# Reshaping a minibinder for an ImmA/IrrE metallo-endopeptidase

The target is an ImmA/IrrE family metallo-endopeptidase from Peribacillus muralis, or possibly one domain of it: MKIKTKVKRIILEYGEKDPFKLAKALGVKVEFENLGNIYGYYINLNEVPIIKINENLSHDKQVFTCCHELSHFVLHHEVNTPFLTNHTLFCEDTIEREAHSFALELLYSNKKTLSEEDLSNFGIPEQIAYSRQFIN

The starting design is a 77-residue minibinder: MSEKLKKVKKKVKKKYREFRKRLKKYRKRGNDDNSELRRIMRDFLRDLAEIFKEEKLPVKTADEILQGAWKKVQKEI

Predicted starting complex, target first:
């Protein structure tokens, strides 16, 4: 299933476009704490999915971080296989590409276009933005 | 504190040392490759989550240990 279609389905099914509200609707806990220089991470603690977001980020960067980490929950429904760790070039690259695509699609559902100023405010790497802008 | 909790904390300390070795090697390369740093961080978090799952820790206890480990991690990054 295409990631674009999956994002649209989830938004429609749960009636939420706001990434924080969508995470809550999906049963994912979103918590804020000091993470130093890291934007955030996703972790499943004994069947409890949690997104941690750095409290020191601007709101816009927290929004994109939530979108990105939520993608790991959505696309990671059979994560209990530890052998994905030996797929650094394949799985991590594919997982991060999919996470970027998911995050951008969710952001676009809230904004029709993303300017270069928007990308800077959200903390979106230029390389990721080019893949979405190619479609525009 | 139970023998299980001592065992978990010992395993977490071992994983923290492995994390520090990888981070030190990454920094010596002088490379600001955020993908590799993110991978090092994800591997550490995955390793902790596996320990907590294998030892069947309650979520609240696991989260407390995670937060303590994270305070050490952020001093390194």
């Amino acid at each position: 299933m295409k990631i674009k279609t999956k994002v649209k389905r989830i938004i429609l099914e749960y009636g939420e476009k706001d990434p924080f509200k969508l995470a809550k609707a999906l049963g994912v806990k979103v918590e804020f704490e000091n993470l130093g220089n890291i934007y955030g991470y996703y972790i499943n603690l004994n069947e409890v999915p949690i997104i941690k977001i750095n409290e020191n980020l601007s709101h816009d960067k927290q929004v994109f971080t939530c979108c990105h980490e939520l993608s790991h929950f959505v696309l990671h429904h059979e994560v209990n296989t530890p052998f994905l760790t030996n797929h650094t070039l394949f799985c991590e690259d594919t997982i991060e590409r999919e996470a970027h695509s998911f995050a951008l699609e969710l952001l676009y559902s809230n904004k029709k276009t993303l300017s270069e100023e928007d990308l800077s405010n959200f903390g979106i790497p230029e390389q990721i933005a080019y893949s979405r802008q190619f479609i525009n | 504190m139970s023998e299980k909790l001592k065992k978990v904390k010992k395993k977490v300390k071992k994983k923290y040392r492995e994390f520090r070795k990888r981070l030190k090697k990454y920094r010596k390369r002088g490379n600001d490759d955020n993908s590799e740093l993110r991978r090092i961080m994800r591997d550490f978090l995955r390793d902790l989550a596996e320990i907590f799952k294998e030892e069947k820790l309650p979520v609240k206890t696991a989260d407390e240990i995670l937060q303590g480990a994270w305070k050490k991690v952020q001093k390194e990054i």

The site centres on target strands bearing Y41, I43, L45 and V48, with L35, I38 and N46 in adjoining loops. Charged target residues include E31, K52, E92 and E96. The binder meets this surface mainly through helices 2 and 3 and the loop between them.

All structures and binding effects described here are computed predictions, not measurements. Each candidate is built from the best design so far and compared with it, and its changes carry forward only if it fares better.

## 1. L45Q/K53Q

What impact does L45Q/K53Q have on binding strength? Predicted binding strength decreases.

Both changes lie in helix 2. Binder L45 rests against target Y41, whereas glutamine hydrogen-bonds to the backbone of target Y42 and T81 and touches I43 and N80 in a shifted pose. Binder position 53 loses its backbone hydrogen bond to target N46. The new polar contacts may be a poor trade for hydrophobic packing, but either change could be responsible.

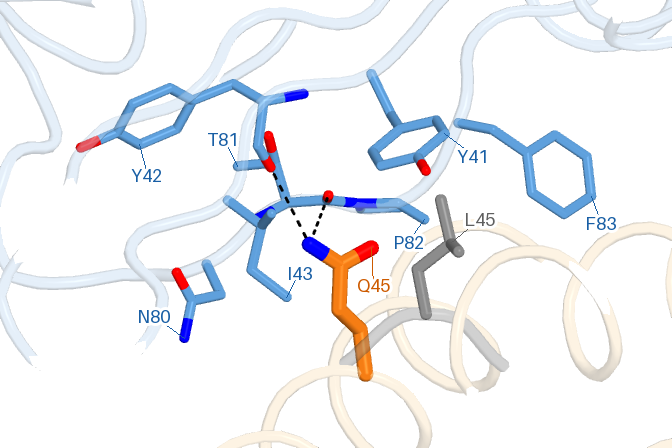
L45Q is shown with the old side chain in gray, the new one in orange, and target residues including Y41, Y42 and T81 in blue. The close-ups each come from a single predicted structure, whose polar contacts are dashed; only those that persist from model to model count as bonds in the text.

## 2. A49W

Does A49W make the binder stick better to the target? No, it is predicted to make binding far worse.

Binder A49, in helix 2, sits against target I43. With tryptophan there, the binder cannot be placed reliably. A likely explanation is that a space suited to a methyl group cannot hold a double ring.

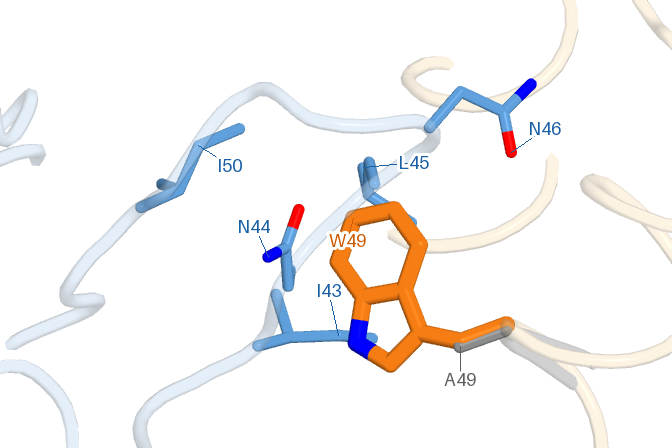
The A49W variant is laid onto the earlier design's pose, beside target I43, L45 and I50.

## 3. R39K

If we introduce R39K, what happens to binding? Predicted binding stays put.

In helix 2, binder R39 forms a salt bridge with target E92, while lysine finds no lasting partner. A new salt bridge between binder K53 and target E47 may compensate, or the original pair may simply contribute little.

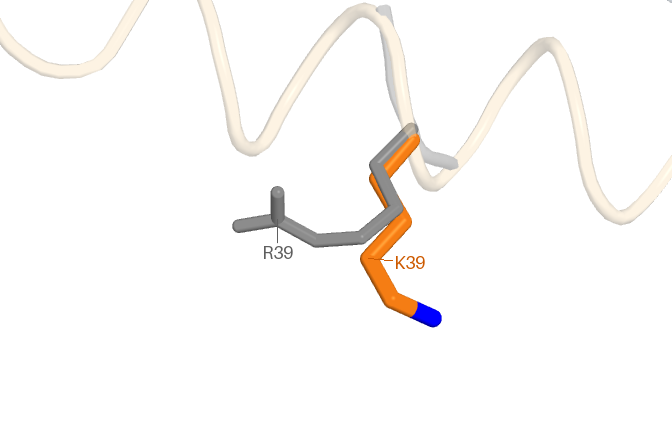
R39K is shown with the old binder laid onto the new pose and no target residue close enough to draw.

## 4. F52L

How does F52L affect binding strength? Modelled binding strength decreases.

Binder F52, in helix 2, lies against target L45 and makes a backbone hydrogen bond to target N46. The leucine variant has no dependable pose, so its contacts are unknown. Leucine is also hydrophobic, which suggests that the ring's size or flat shape matters.

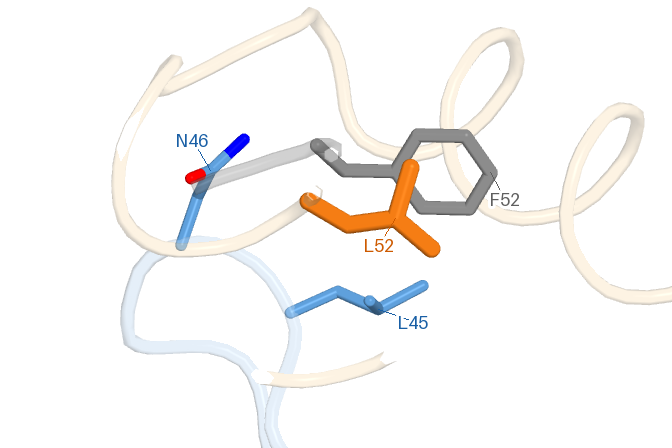
F52L is shown beside target L45 and N46.

## 5. L66Y

Does L66Y give the binder a firmer hold? No, computed binding is much worse.

From helix 3, binder L66 nestles against target Y41 and I43. Tyrosine leaves the binder's placement uncertain. Its larger, rigid ring and polar hydroxyl probably fit poorly in this hydrophobic patch.

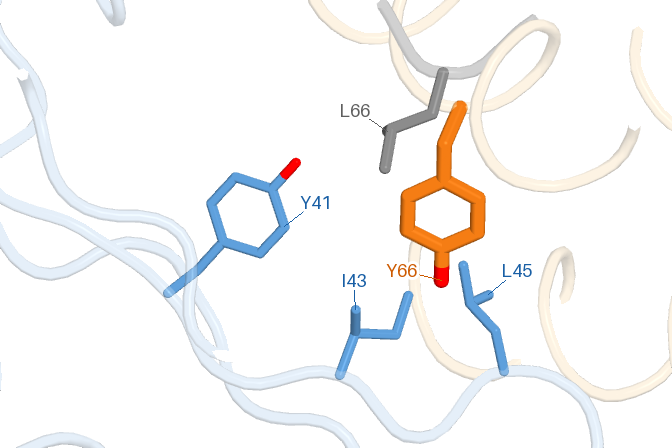
L66Y appears with target Y41, I43 and L45.

## 6. D63E

What happens to binding with D63E? It is expected to stay about the same.

Binder D63, in helix 3, touches target L45 and forms a salt bridge with target K52, but also sits near the negative charge of target E31. Glutamate moves the packing to target I50 while keeping both the attraction and the likely repulsion, which may explain the even result.

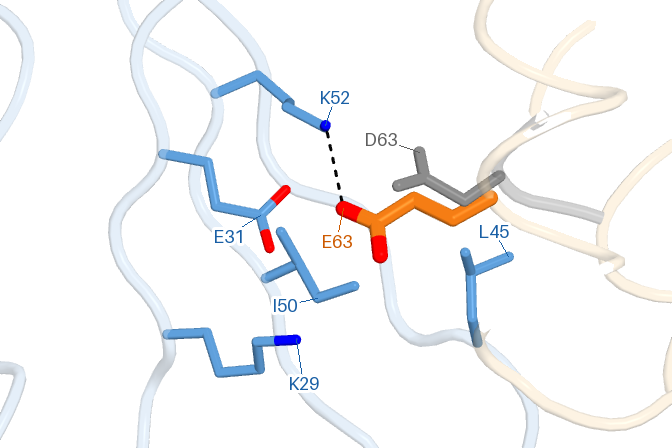
D63E is shown among target E31, L45, I50 and K52.

## 7. L57A

What effect does L57A have on binding strength? Predicted binding strength is essentially unaffected.

Binder L57, in the connecting loop, reaches target N46 through a backbone hydrogen bond, which alanine preserves. The leucine side chain therefore seems dispensable. New contacts from binder A62 to target L45 and from binder Q74 to target G36 bring no evident gain.

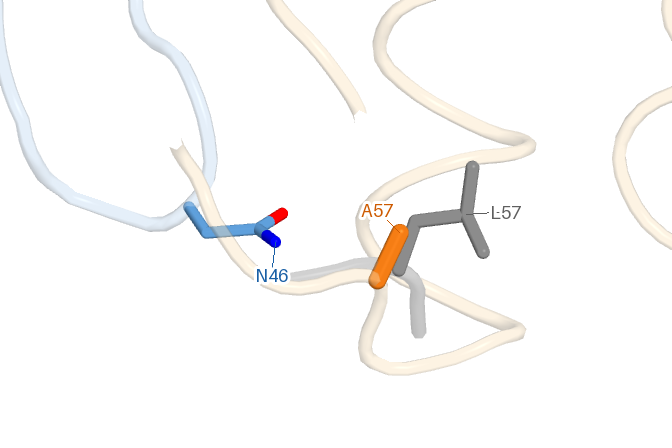
L57A is shown next to target N46.

## 8. L57M

Does L57M help the binder stick? No, modelled binding stays roughly where it was.

Methionine also keeps the loop's backbone bond to target N46, as expected of an interaction that needs no particular side chain. Binder F52 loses its own backbone bond to that residue without apparent cost.

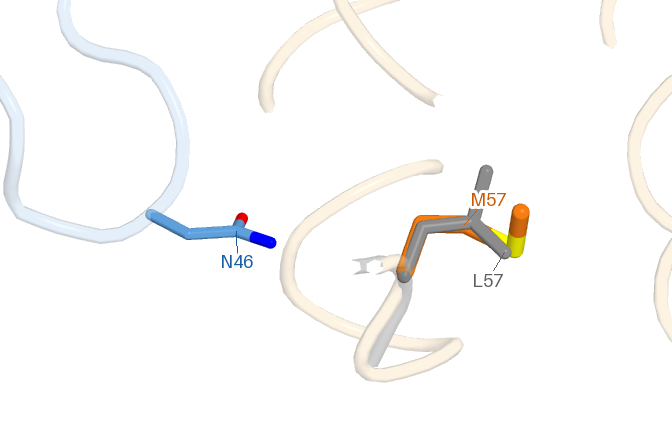
L57M appears beside target N46.

## 9. R46K

If R46K goes in, what happens to binding? Computed binding holds steady.

Binder R46, in helix 2, leans on target T85, whereas lysine keeps the positive charge but makes no consistent contact. That bit of packing appears to add little.

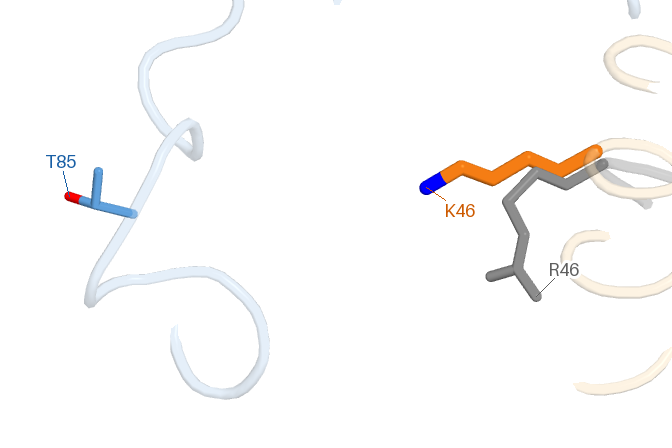
R46K is shown with target T85.

## 10. D63M

What does D63M do to binding strength? Predicted binding strength falls.

Methionine lies against target L45, I50 and K52. It removes the like charge near target E31, but also gives up the salt bridge to target K52. Hydrophobic contact seems unable to replace a polar partner for these charged neighbours.

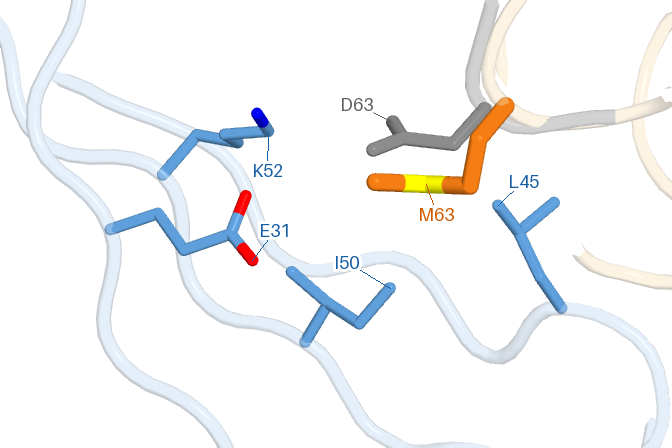
D63M appears among target E31, L45, I50 and K52.

## 11. D43E

Does D43E make the binder stick better? No, binding is predicted to stay roughly level.

Neither aspartate nor the longer glutamate engages the target consistently from this helix 2 position, so there is probably little to gain or lose. The starting sequence remains the best design so far.

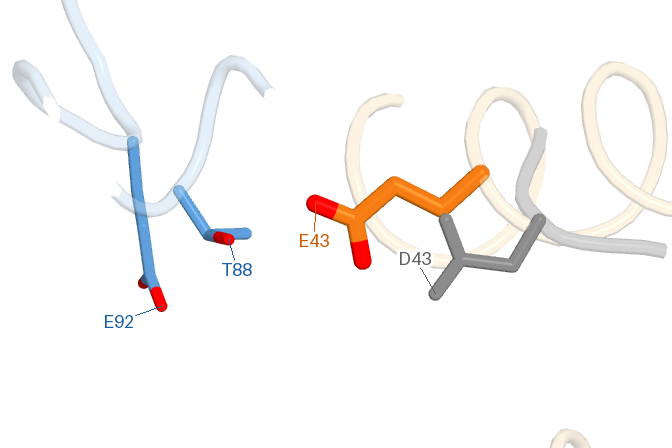
D43E is shown with target T88 and E92.

## 12. S35H/D63N

What happens to binding when we introduce S35H/D63N? Predicted binding increases, and this candidate becomes the best design so far.

In helix 2, binder H35 reaches target E92, where serine had no stable contact. Binder N63 still touches target L45 and now hydrogen-bonds to both E31 and K52 of the target. A neutral amide can donate to a carboxylate and accept from a lysine, plausibly relieving repulsion while keeping a polar link. Because the changes arrive together, neither earns the credit alone.

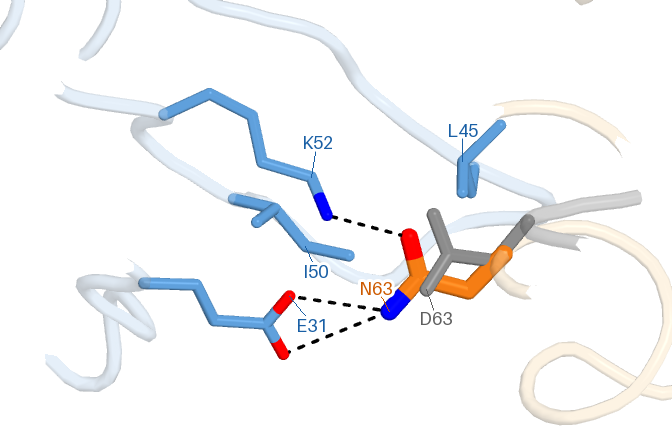
D63N is shown among target E31, L45, I50 and K52.

## 13. H35S/W70L

What is the impact of H35S/W70L on binding strength? Computed binding strength decreases, so the binder keeps H35 and W70.

Returning to serine removes the contact with target E92. In helix 3, binder W70 covers target L35 and I38, while leucine touches target Y41 instead. Losing the broad ring may hurt, but its effect cannot be separated from that of losing histidine.

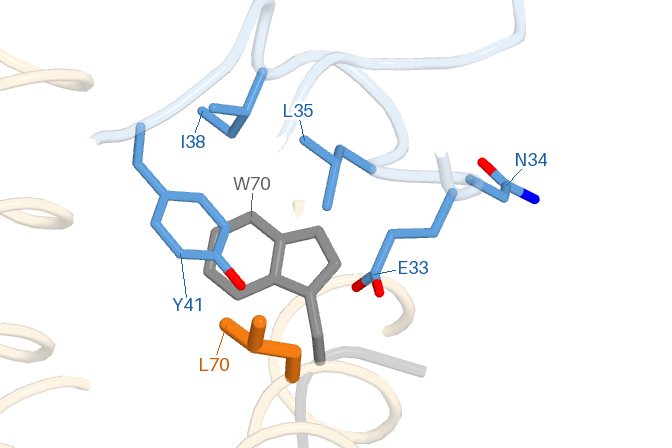
W70L appears with target L35, I38 and Y41.

## 14. R42Q

Does R42Q tighten the binder's grip? Yes, it improves predicted binding and joins S35H/D63N in the best design so far.

Binder R42, in helix 2, rests on target P82. Glutamine instead settles against target F83 and L84 and hydrogen-bonds to the L84 backbone. Binder R38 and W70 also gain contact with target L84, although R38 loses its packing against target E96. The shorter, neutral side chain may let this stretch of the target tuck closer.

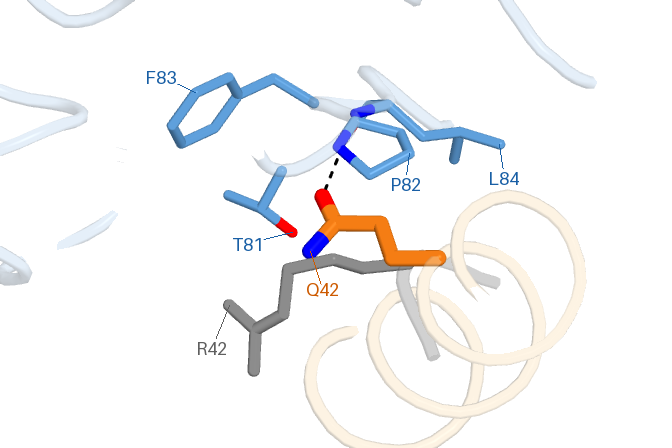
R42Q is shown beside target T81, P82, F83 and L84.

## 15. K56N/L57F

If we make K56N/L57F, what happens to binding? Modelled binding drops sharply, and the pair is discarded.

The binder loop's contacts do not explain this: position 56 still only grazes target N46, and position 57 keeps its backbone bond. Farther away, target L84 loses its packing with binder M41 and W70 and its hydrogen bond with binder Q42. One or both changes may disturb how the helices sit.

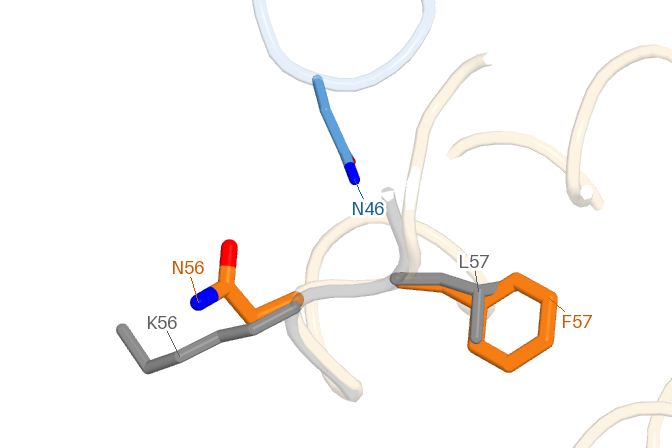
K56N/L57F is shown next to target N46.

## 16. Q67Y

How does Q67Y affect binding strength? Predicted binding strength decreases greatly.

Binder Q67, in helix 3, only brushes target E33, and tyrosine makes fuller contact with it. However, binder Q42 loses its packing with target F83 and its bond to target L84, and binder R38 also loses contact with L84. The ring may gain a local contact at the expense of more valuable ones.

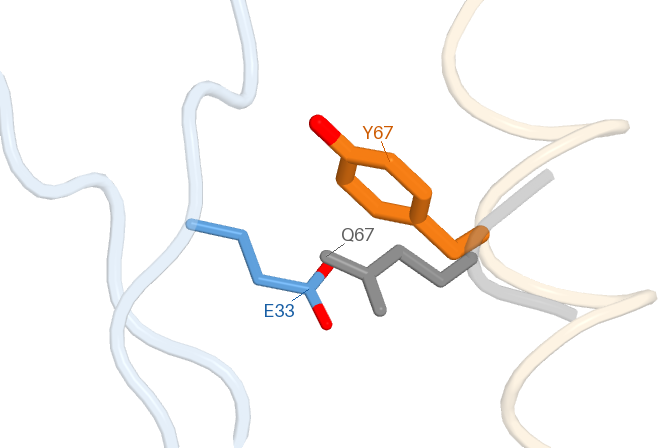
Q67Y appears beside target E33.

## 17. N63L

Does N63L make the binder hold on better? No, it is expected to make binding far worse.

Leucine is close to asparagine in size and touches target L45 and I50, but it cannot make the hydrogen bonds to target E31 and K52. Together with D63M, this suggests that binder position 63 needs a polar group.

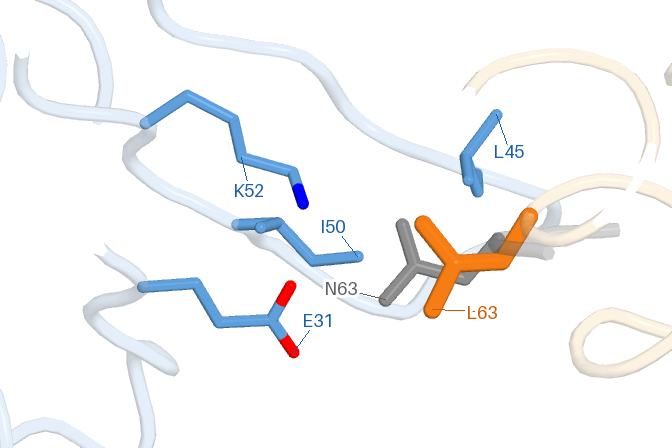
N63L is shown among target E31, L45, I50 and K52.

## 18. Q74V

What happens to binding with Q74V? Predicted binding stays put, so the change is not kept.

Binder Q74, in helix 3, skims target N34, L35 and G36. Valine sits more snugly against them, and binder R38 regains its packing with target E96. The contacts do not reveal why this brings no benefit.

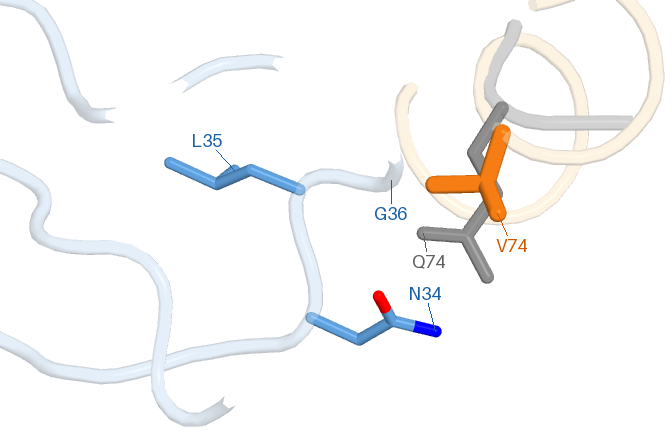
Q74V appears with target N34, L35 and G36.

## What this target wants from a binder

The best design overall carries S35H/R42Q/D63N: MSEKLKKVKKKVKKKYREFRKRLKKYRKRGNDDNHELRRIMQDFLRDLAEIFKEEKLPVKTANEILQGAWKKVQKEI

It is predicted to bind far better than the starting design, and its interface is modelled with confidence.

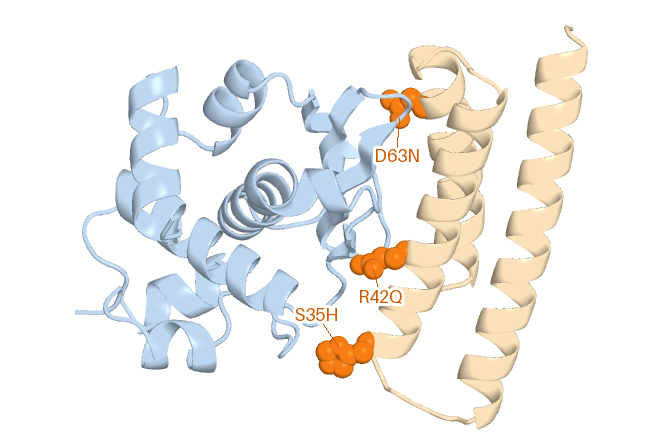
The final complex shows the target in pale blue and the binder in pale orange, with the side chains of S35H/R42Q/D63N as orange spheres.

The predictions favor a closely fitted hydrophobic centre. Binder L45 and L66 cover target Y41 and I43, a small binder A49 sits against target I43, and an aromatic binder F52 meets target L45. Binder W70 spans target L35, I38, Y41 and L84. The case for binder L45 and W70 is less direct, since each is replaced only alongside another change.

Around that centre, the predictions favor neutral amides at two binder positions: Q42 against the backbone of target L84, and N63 between target E31 and K52. Binder H35, which ends up against target C91, may help, though its contribution is never isolated.

They disfavor large rings at binder positions 49, 66 and 67, leucine at 52, hydrophobic side chains at 63, and the K56N/L57F pair. Conservative swaps at binder positions 39, 43 and 46, alanine or methionine at 57, and valine at 74 make little predicted difference. An added contact is therefore best judged together with what happens across the rest of the interface.